A minibinder against a Kribbella phosphoribosyltransferase domain

The binder covered a surface built around a helix of the target, a phosphoribosyltransferase domain-containing protein from Kribbella, and extending over nearby strands, loops and the chain's end. All structures and binding effects described here were computed, not measured.

Target sequence: MGSLYDVTPTVVVGPVSRGALVGALTAAALGVGFVEMRKNQAPATDSDRWVQRTTAPDYRDRHVVFGFRRDLVRAGDRVLLVDDWADTGATAVTARQLVEDSGAQWIGAACIVDALTDARLRHDLPLRALLNVRTL

Starting binder, with 85 residues and four helices: MSFEELLRRAQRALDGMNDDDSEAMERLFEEDPELGERIIRRLAEVADRFVEQTPDPALKELFRRAFDELLALFRDALRRARRRR

Folding the sequences together gives this model.
């Protein structure tokens, strides 16, 4: 897994819900911090700010707003997104935008099941997976 | 953050899941239930290897529990997809 990326992560980001489980476990295994990417919620807040972005619409013209607290990902961080399932890649693209908005370095995305049909996006993220549905 | 707090956060994330979190998976499973079975079988095999290769006993137990929960969710999604078919 580490040889798939040139740079070792300092932070793992995982989107709620199953991605947060897989992401937290990955962070624990790597010995790094974990940041949950929450969706469709701004926190009720005395806290100062969120970084947030909206996904591209899905096949039913729906979209999701993802975000996390601004102070959890800093310049100098090297961020890996971890999720359980990838089909459109919208979550991973949005996570990259959030990481770059934070001034941190995007490493790429990892997931358990790669069901992404867009080969160009898979390459450009990059996306790596334990299971690729195309080879099952 | 401590391992115990990480696990609590992961468990709360699981408890808060809704149908939208499984939609892509269920759609694939509806279209190809046999592929769904293969995915679940391979995930179980990968989970077993990952747990076996984890040296820390406490972390090994956490991974086993987390993978068992994840597999249960995938199996439930496949079951729901089959009923819709």
């Amino acid at each position: 897994m580490g040889s798939l990326y040139d740079v070792t992560p300092t932070v793992v980001v995982g989107p709620v819900s199953r991605g947060a489980l897989v992401g937290a476990l990955t962070a624990a295994a790597l010995g790094v911090g974990f940041v949950e990417m929450r969706k469709n919620q701004a926190p009720a807040t005395d806290s100062d700010r969120w970084v947030q972005r909206t996904t591209a619409p899905d096949y039913r013209d729906r979209h999701v707003v993802f975000g996390f607290r601004r102070d959890l990902v800093r310049a100098g961080d090297r961020v890996l997104l971890v999720d359980d399932w990838a089909d459109t890649g919208a979550t991973a693209v949005t996570a990259r935008q959030l990481v770059e908005d934070s001034g941190a370095q995007w490493i790429g995305a990892a997931c358990i099941v790669d069901a992404l049909t867009d080969a160009r996006l898979r390459h450009d993220l990059p996306l790596r997976a334990l299971l690729n549905v195309r080879t099952l | 953050m401590s391992f115990e707090e990480l696990l609590r956060r992961a468990q709360r994330a699981l408890d808060g899941m809704n149908d939208d979190d499984s939609e892509a998976m269920e759609r694939l499973f509806e279209e190809d239930p046999e592929l769904g079975e293969r995915i679940i079988r391979r995930l179980a095999e990968v989970a077993d290897r990952f747990v076996e290769q984890t040296p820390d006993p406490a972390l090994k137990e956490l991974f086993r529990r987390a993978f068992d929960e994840l597999l249960a969710l995938f199996r439930d999604a496949l079951r729901r997809a089959r009923r819709r078919r």

Mutations always refer to the binder, and each step was made on the best design so far.

Step 1. S22E with M25L, both in helix 2, was expected to leave binding about as it was. Binder S22 had hydrogen-bonded to target R18, whereas the glutamate found no steady partner. Leucine kept methionine's contact with target W85. Binder D21 gained a salt bridge to target R18 but came near the like-charged D84, so gains and losses may have cancelled. Neither mutation was kept.

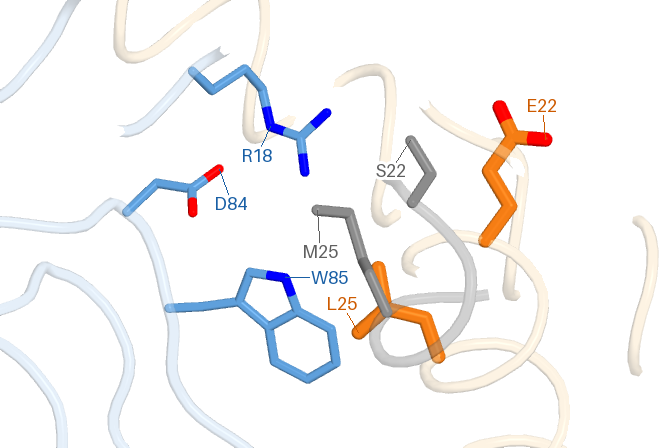
M25L and S22E near target R18, D84 and W85, with old side chains gray, new ones orange and target residues blue. Throughout, dashed lines are the polar contacts of just the one model drawn; the text goes by what most predictions agree on, which may be fewer bonds.

Step 2. With L70A in helix 4, the binder was predicted to bind far worse. The leucine had rested against target R18, and the variant could not be placed with confidence. Arginine's long stem offers a nonpolar surface, which alanine was probably too short to cover. Leucine stayed.

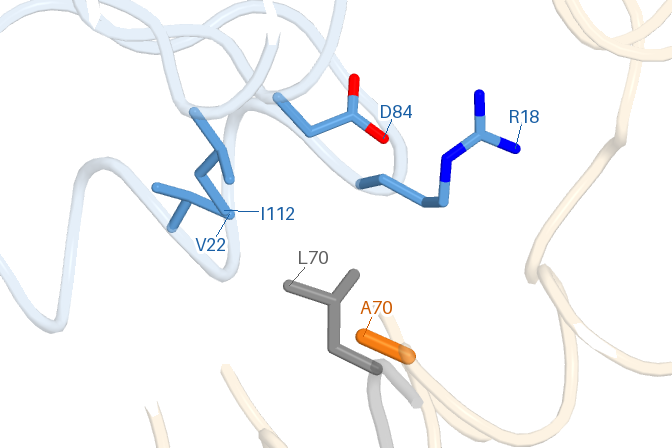
L70A beside target R18, V22, D84 and I112.

Step 3. The M17I and R38G variant, set against the best design so far, was modelled as a roughly equivalent binder. In the binder's first loop, residue 17 shifted from target S17 and R18 to R18 and L21. In helix 3, glycine gave up R38's hydrogen bond to the backbone of target L136, suggesting that this bond was dispensable or offset elsewhere. The pair was not adopted.

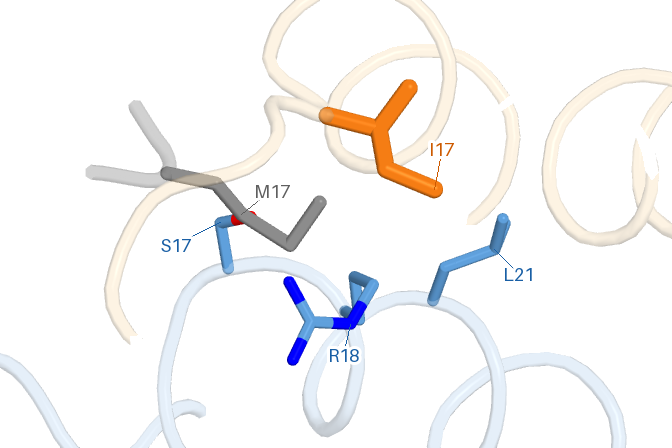
M17I near target S17, R18 and L21, with the old binder laid onto the new pose.

Step 4. L14W with R38L was expected to weaken binding greatly. Binder L14, in helix 1, had touched target L21, and R38 had bonded to the backbone of target L136. No reliable pose emerged. Since the previous step had tolerated losing R38, crowding by tryptophan was a plausible cause, though not an isolated one. Both were dropped.

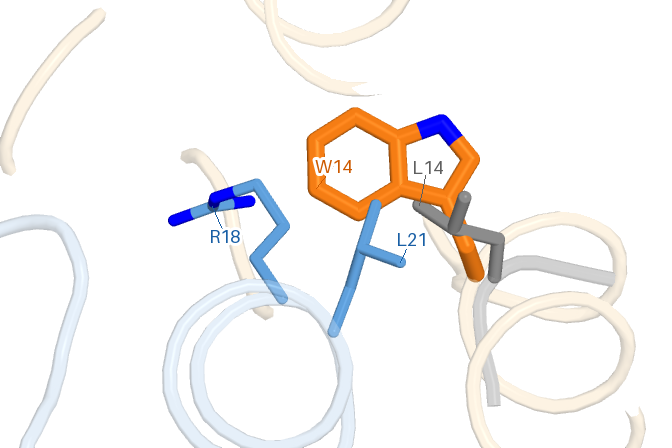
L14W beside target R18 and L21.

Step 5. With A13Q in helix 1, predicted binding was worse. Alanine had only grazed target S17, while glutamine reached V16 and hydrogen-bonded to E36 of the target. These added contacts did not explain the decline, and alanine was retained.

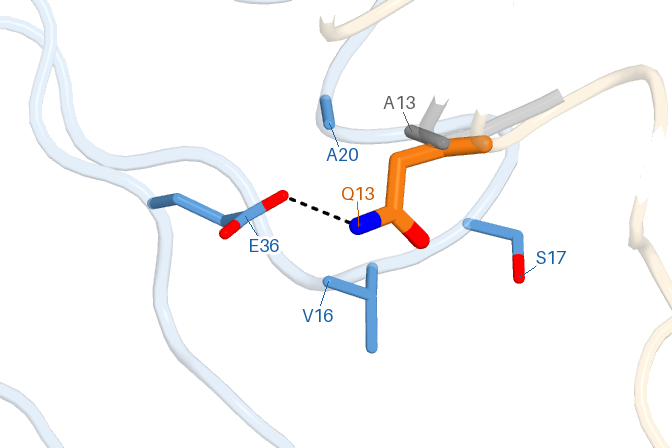
A13Q among target V16, S17, A20 and E36.

Step 6. The R9A and L35R variant was computed to be a far stronger binder. In helix 1, R9 had lacked a steady partner, whereas alanine settled against target F34. In helix 3, arginine preserved L35's contact with target L136, reached V133 and hydrogen-bonded to the L136 backbone, using both its nonpolar stem and its polar tip. Binder M1 also met target F34. Either mutation could have driven the gain, and both were carried forward.

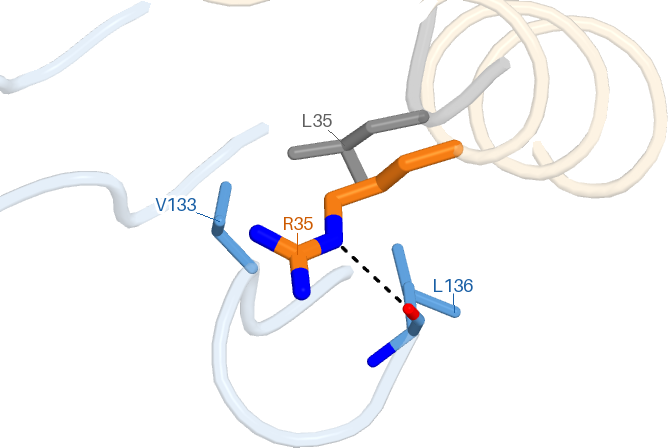
L35R beside target V133 and L136.

Step 7. A66E, in helix 4, was expected to weaken binding sharply. Alanine had lain against target L21 and L25, and the glutamate variant had no dependable pose. A larger, charged group probably could not be buried against these leucines. The mutation was discarded.

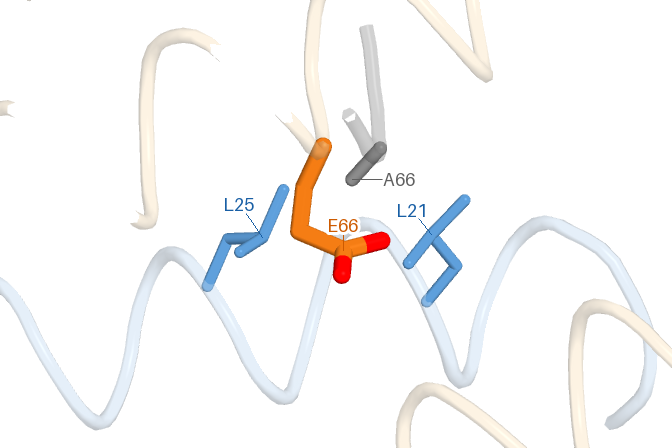
A66E facing target L21 and L25.

Step 8. With I39Y in helix 3, the binder was predicted to bind far worse. Isoleucine had contacted target L136, but tyrosine left the binder's placement uncertain. The long aromatic side chain may have overfilled a space suited to a compact aliphatic one. Isoleucine remained.

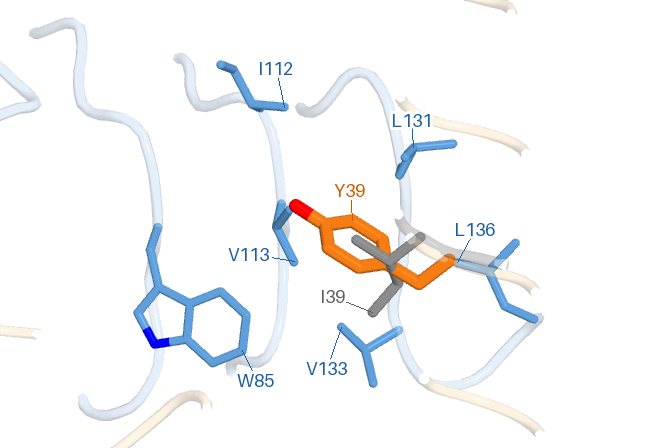
I39Y amid target W85, I112, V113, L131, V133 and L136.

Step 9. The M25F and R38Y variant was modelled as a far weaker binder. Phenylalanine still met target W85, while tyrosine lay against target L136 without arginine's backbone hydrogen bond. Binder M1 and A9 both lost target F34, hinting that the added bulk had shifted the binder. The blame could not be divided, and neither mutation was kept.

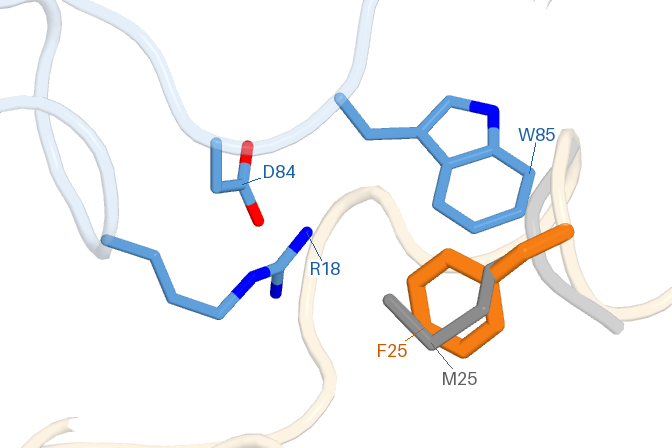
M25F near target R18, D84 and W85.

Step 10. M1V, at the binder's N-terminus, was expected to weaken binding. Methionine had reached the ring of target F34, whereas the shorter valine met G33, which has no side chain. Binder L6 picked up F34 but apparently did not compensate. Methionine stayed.

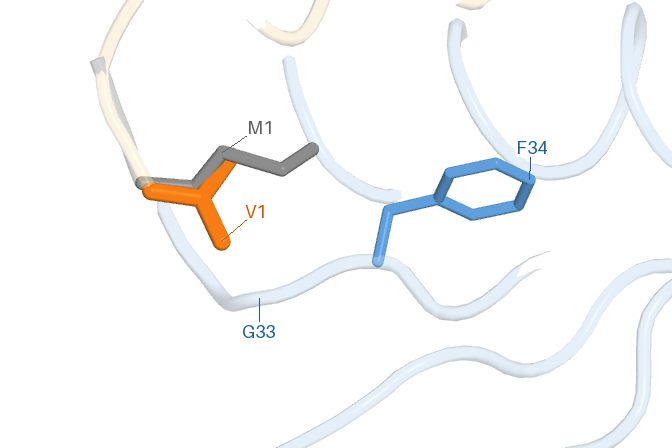
M1V beside target G33 and F34.

Step 11. With L6N in helix 1, predicted binding improved. Asparagine maintained leucine's contact with target A28 and added a hydrogen bond to the backbone of target V32. A small amide probably suited this spot, where the target's main chain was accessible. Although binder R12 lost a salt bridge to target E36, the variant became the best design so far.

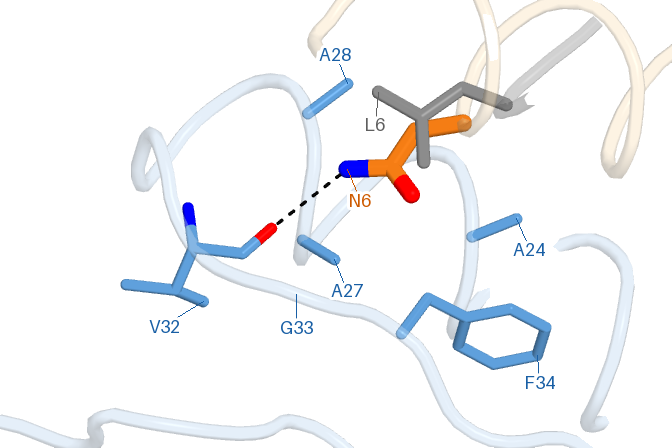
L6N near target A24, A27, A28, V32, G33 and F34.

Step 12. The A47G and F74Y variant was computed to be a stronger binder. Position 47, in helix 3, had no steady target contact before or after. In helix 4, F74 had touched target W85 and V113, while tyrosine kept W85 and hydrogen-bonded to D84. Its hydroxyl offered the more direct explanation, though an indirect effect of glycine could not be excluded. Both were carried forward.

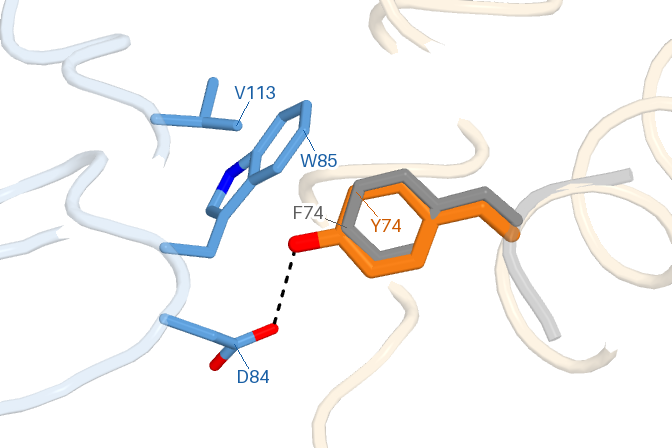
F74Y beside target D84, W85 and V113.

Step 13. L14Q with Y74R was expected to leave binding roughly unchanged. Glutamine still touched target L21, as leucine had. Arginine replaced tyrosine's hydrogen bond to target D84 with a salt bridge but gave up W85, possibly an even trade. The pair was not adopted.

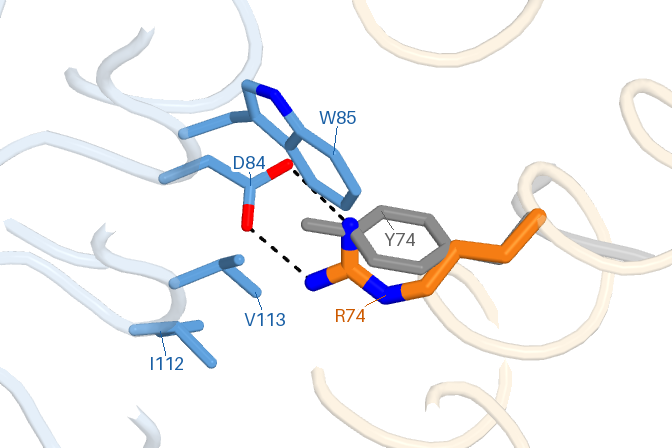
Y74R near target D84, W85, I112 and V113.

Step 14. With N6D and E23Q, the binder was predicted to bind about equally well. Aspartate stayed against target A28, and the backbone hydrogen bond moved from V32 to A28. In helix 2, glutamine lost E23's hydrogen bond to target Y59 and salt bridge to R62, suggesting that these added little or were offset. Neither mutation was retained.

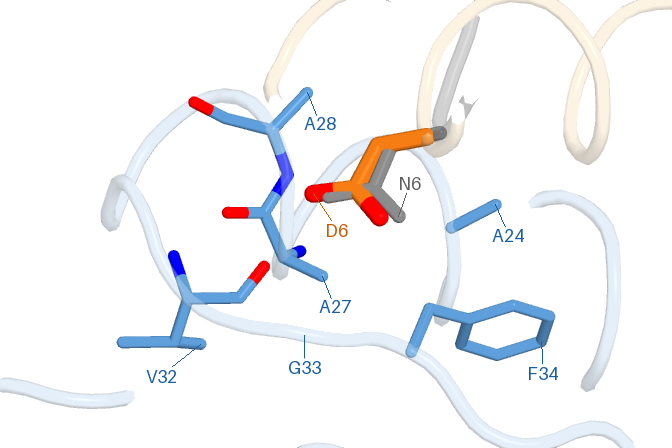
N6D near target A24, A27, A28, V32, G33 and F34.

Step 15. The L28Y and L70D variant was modelled as a far weaker binder. In helix 2, tyrosine kept leucine's contacts with target W85 and V133 and added A115. Aspartate formed a salt bridge with target R18 but sat close to the negative D84. Repulsion and lost nonpolar cover were plausible causes, the latter consistent with L70A, although tyrosine may have contributed. Both were dropped.

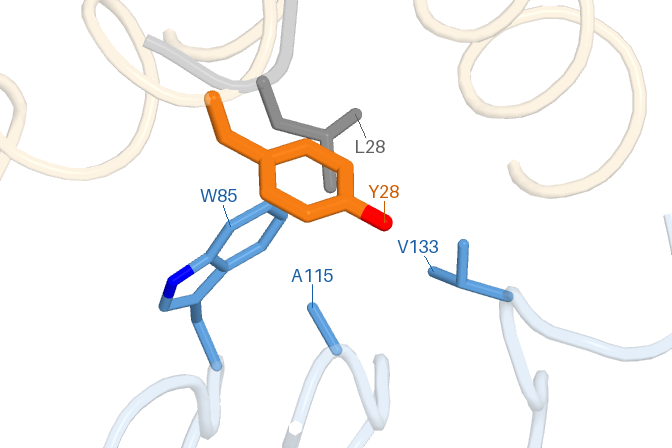
L28Y beside target W85, A115 and V133.

Step 16. F3L with L59W was expected to weaken binding greatly. In helix 1, leucine scarcely reached target A28, which phenylalanine had covered. In helix 4, tryptophan met target A28 and A29, as L59 had. The binder lost contacts with target I112, L130 and L131, perhaps because the larger ring displaced it, but the mutations were not tested separately. Neither was kept.

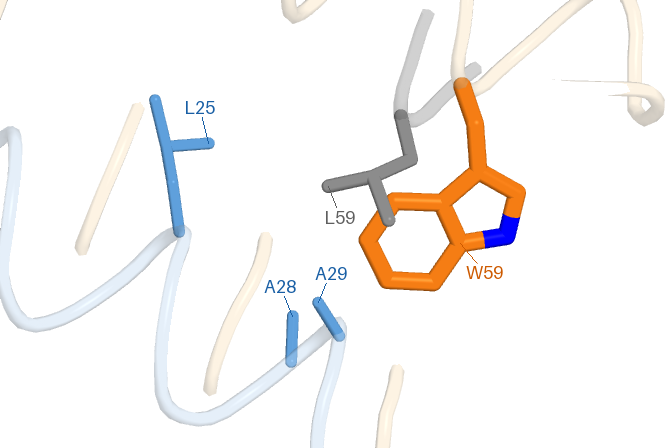
L59W facing target L25, A28 and A29.

The best design overall came from step 12 and carried L6N, R9A, L35R, A47G and F74Y. Its interface was modelled with confidence, and its predicted binding was far better than that of the starting design.

Final sequence: MSFEENLRAAQRALDGMNDDDSEAMERLFEEDPERGERIIRRLAEVGDRFVEQTPDPALKELFRRAFDELLALYRDALRRARRRR

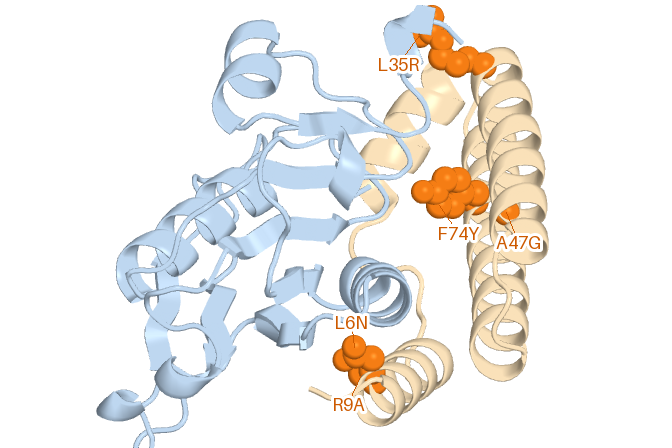
The final complex, with the target pale blue, the binder pale orange and side chains that differ from the start as orange spheres.

The predictions favored close-fitting nonpolar side chains along the target's R18 to A29 helix: leucine at binder position 70 against R18, and alanine at 13 and 66 by L21. Near target F34, they favored a long methionine at binder position 1 and, as part of a pair, alanine at 9. Around target W85, the best design used hydrophobic residues at binder positions 25, 28, 29 and 39.

Polar groups were favored where they kept a nonpolar contact while adding a hydrogen bond. Binder N6 did this at target A28 and V32, as did R35 at L136 and Y74 at W85 and D84, though the last two each arrived with a second mutation. The predictions argued against charge at binder position 66, a short or acidic side chain at 70, and tyrosine at 39. Larger aromatics at 14, 25, 28, 38 and 59 also warranted caution, although each was tried only in a pair.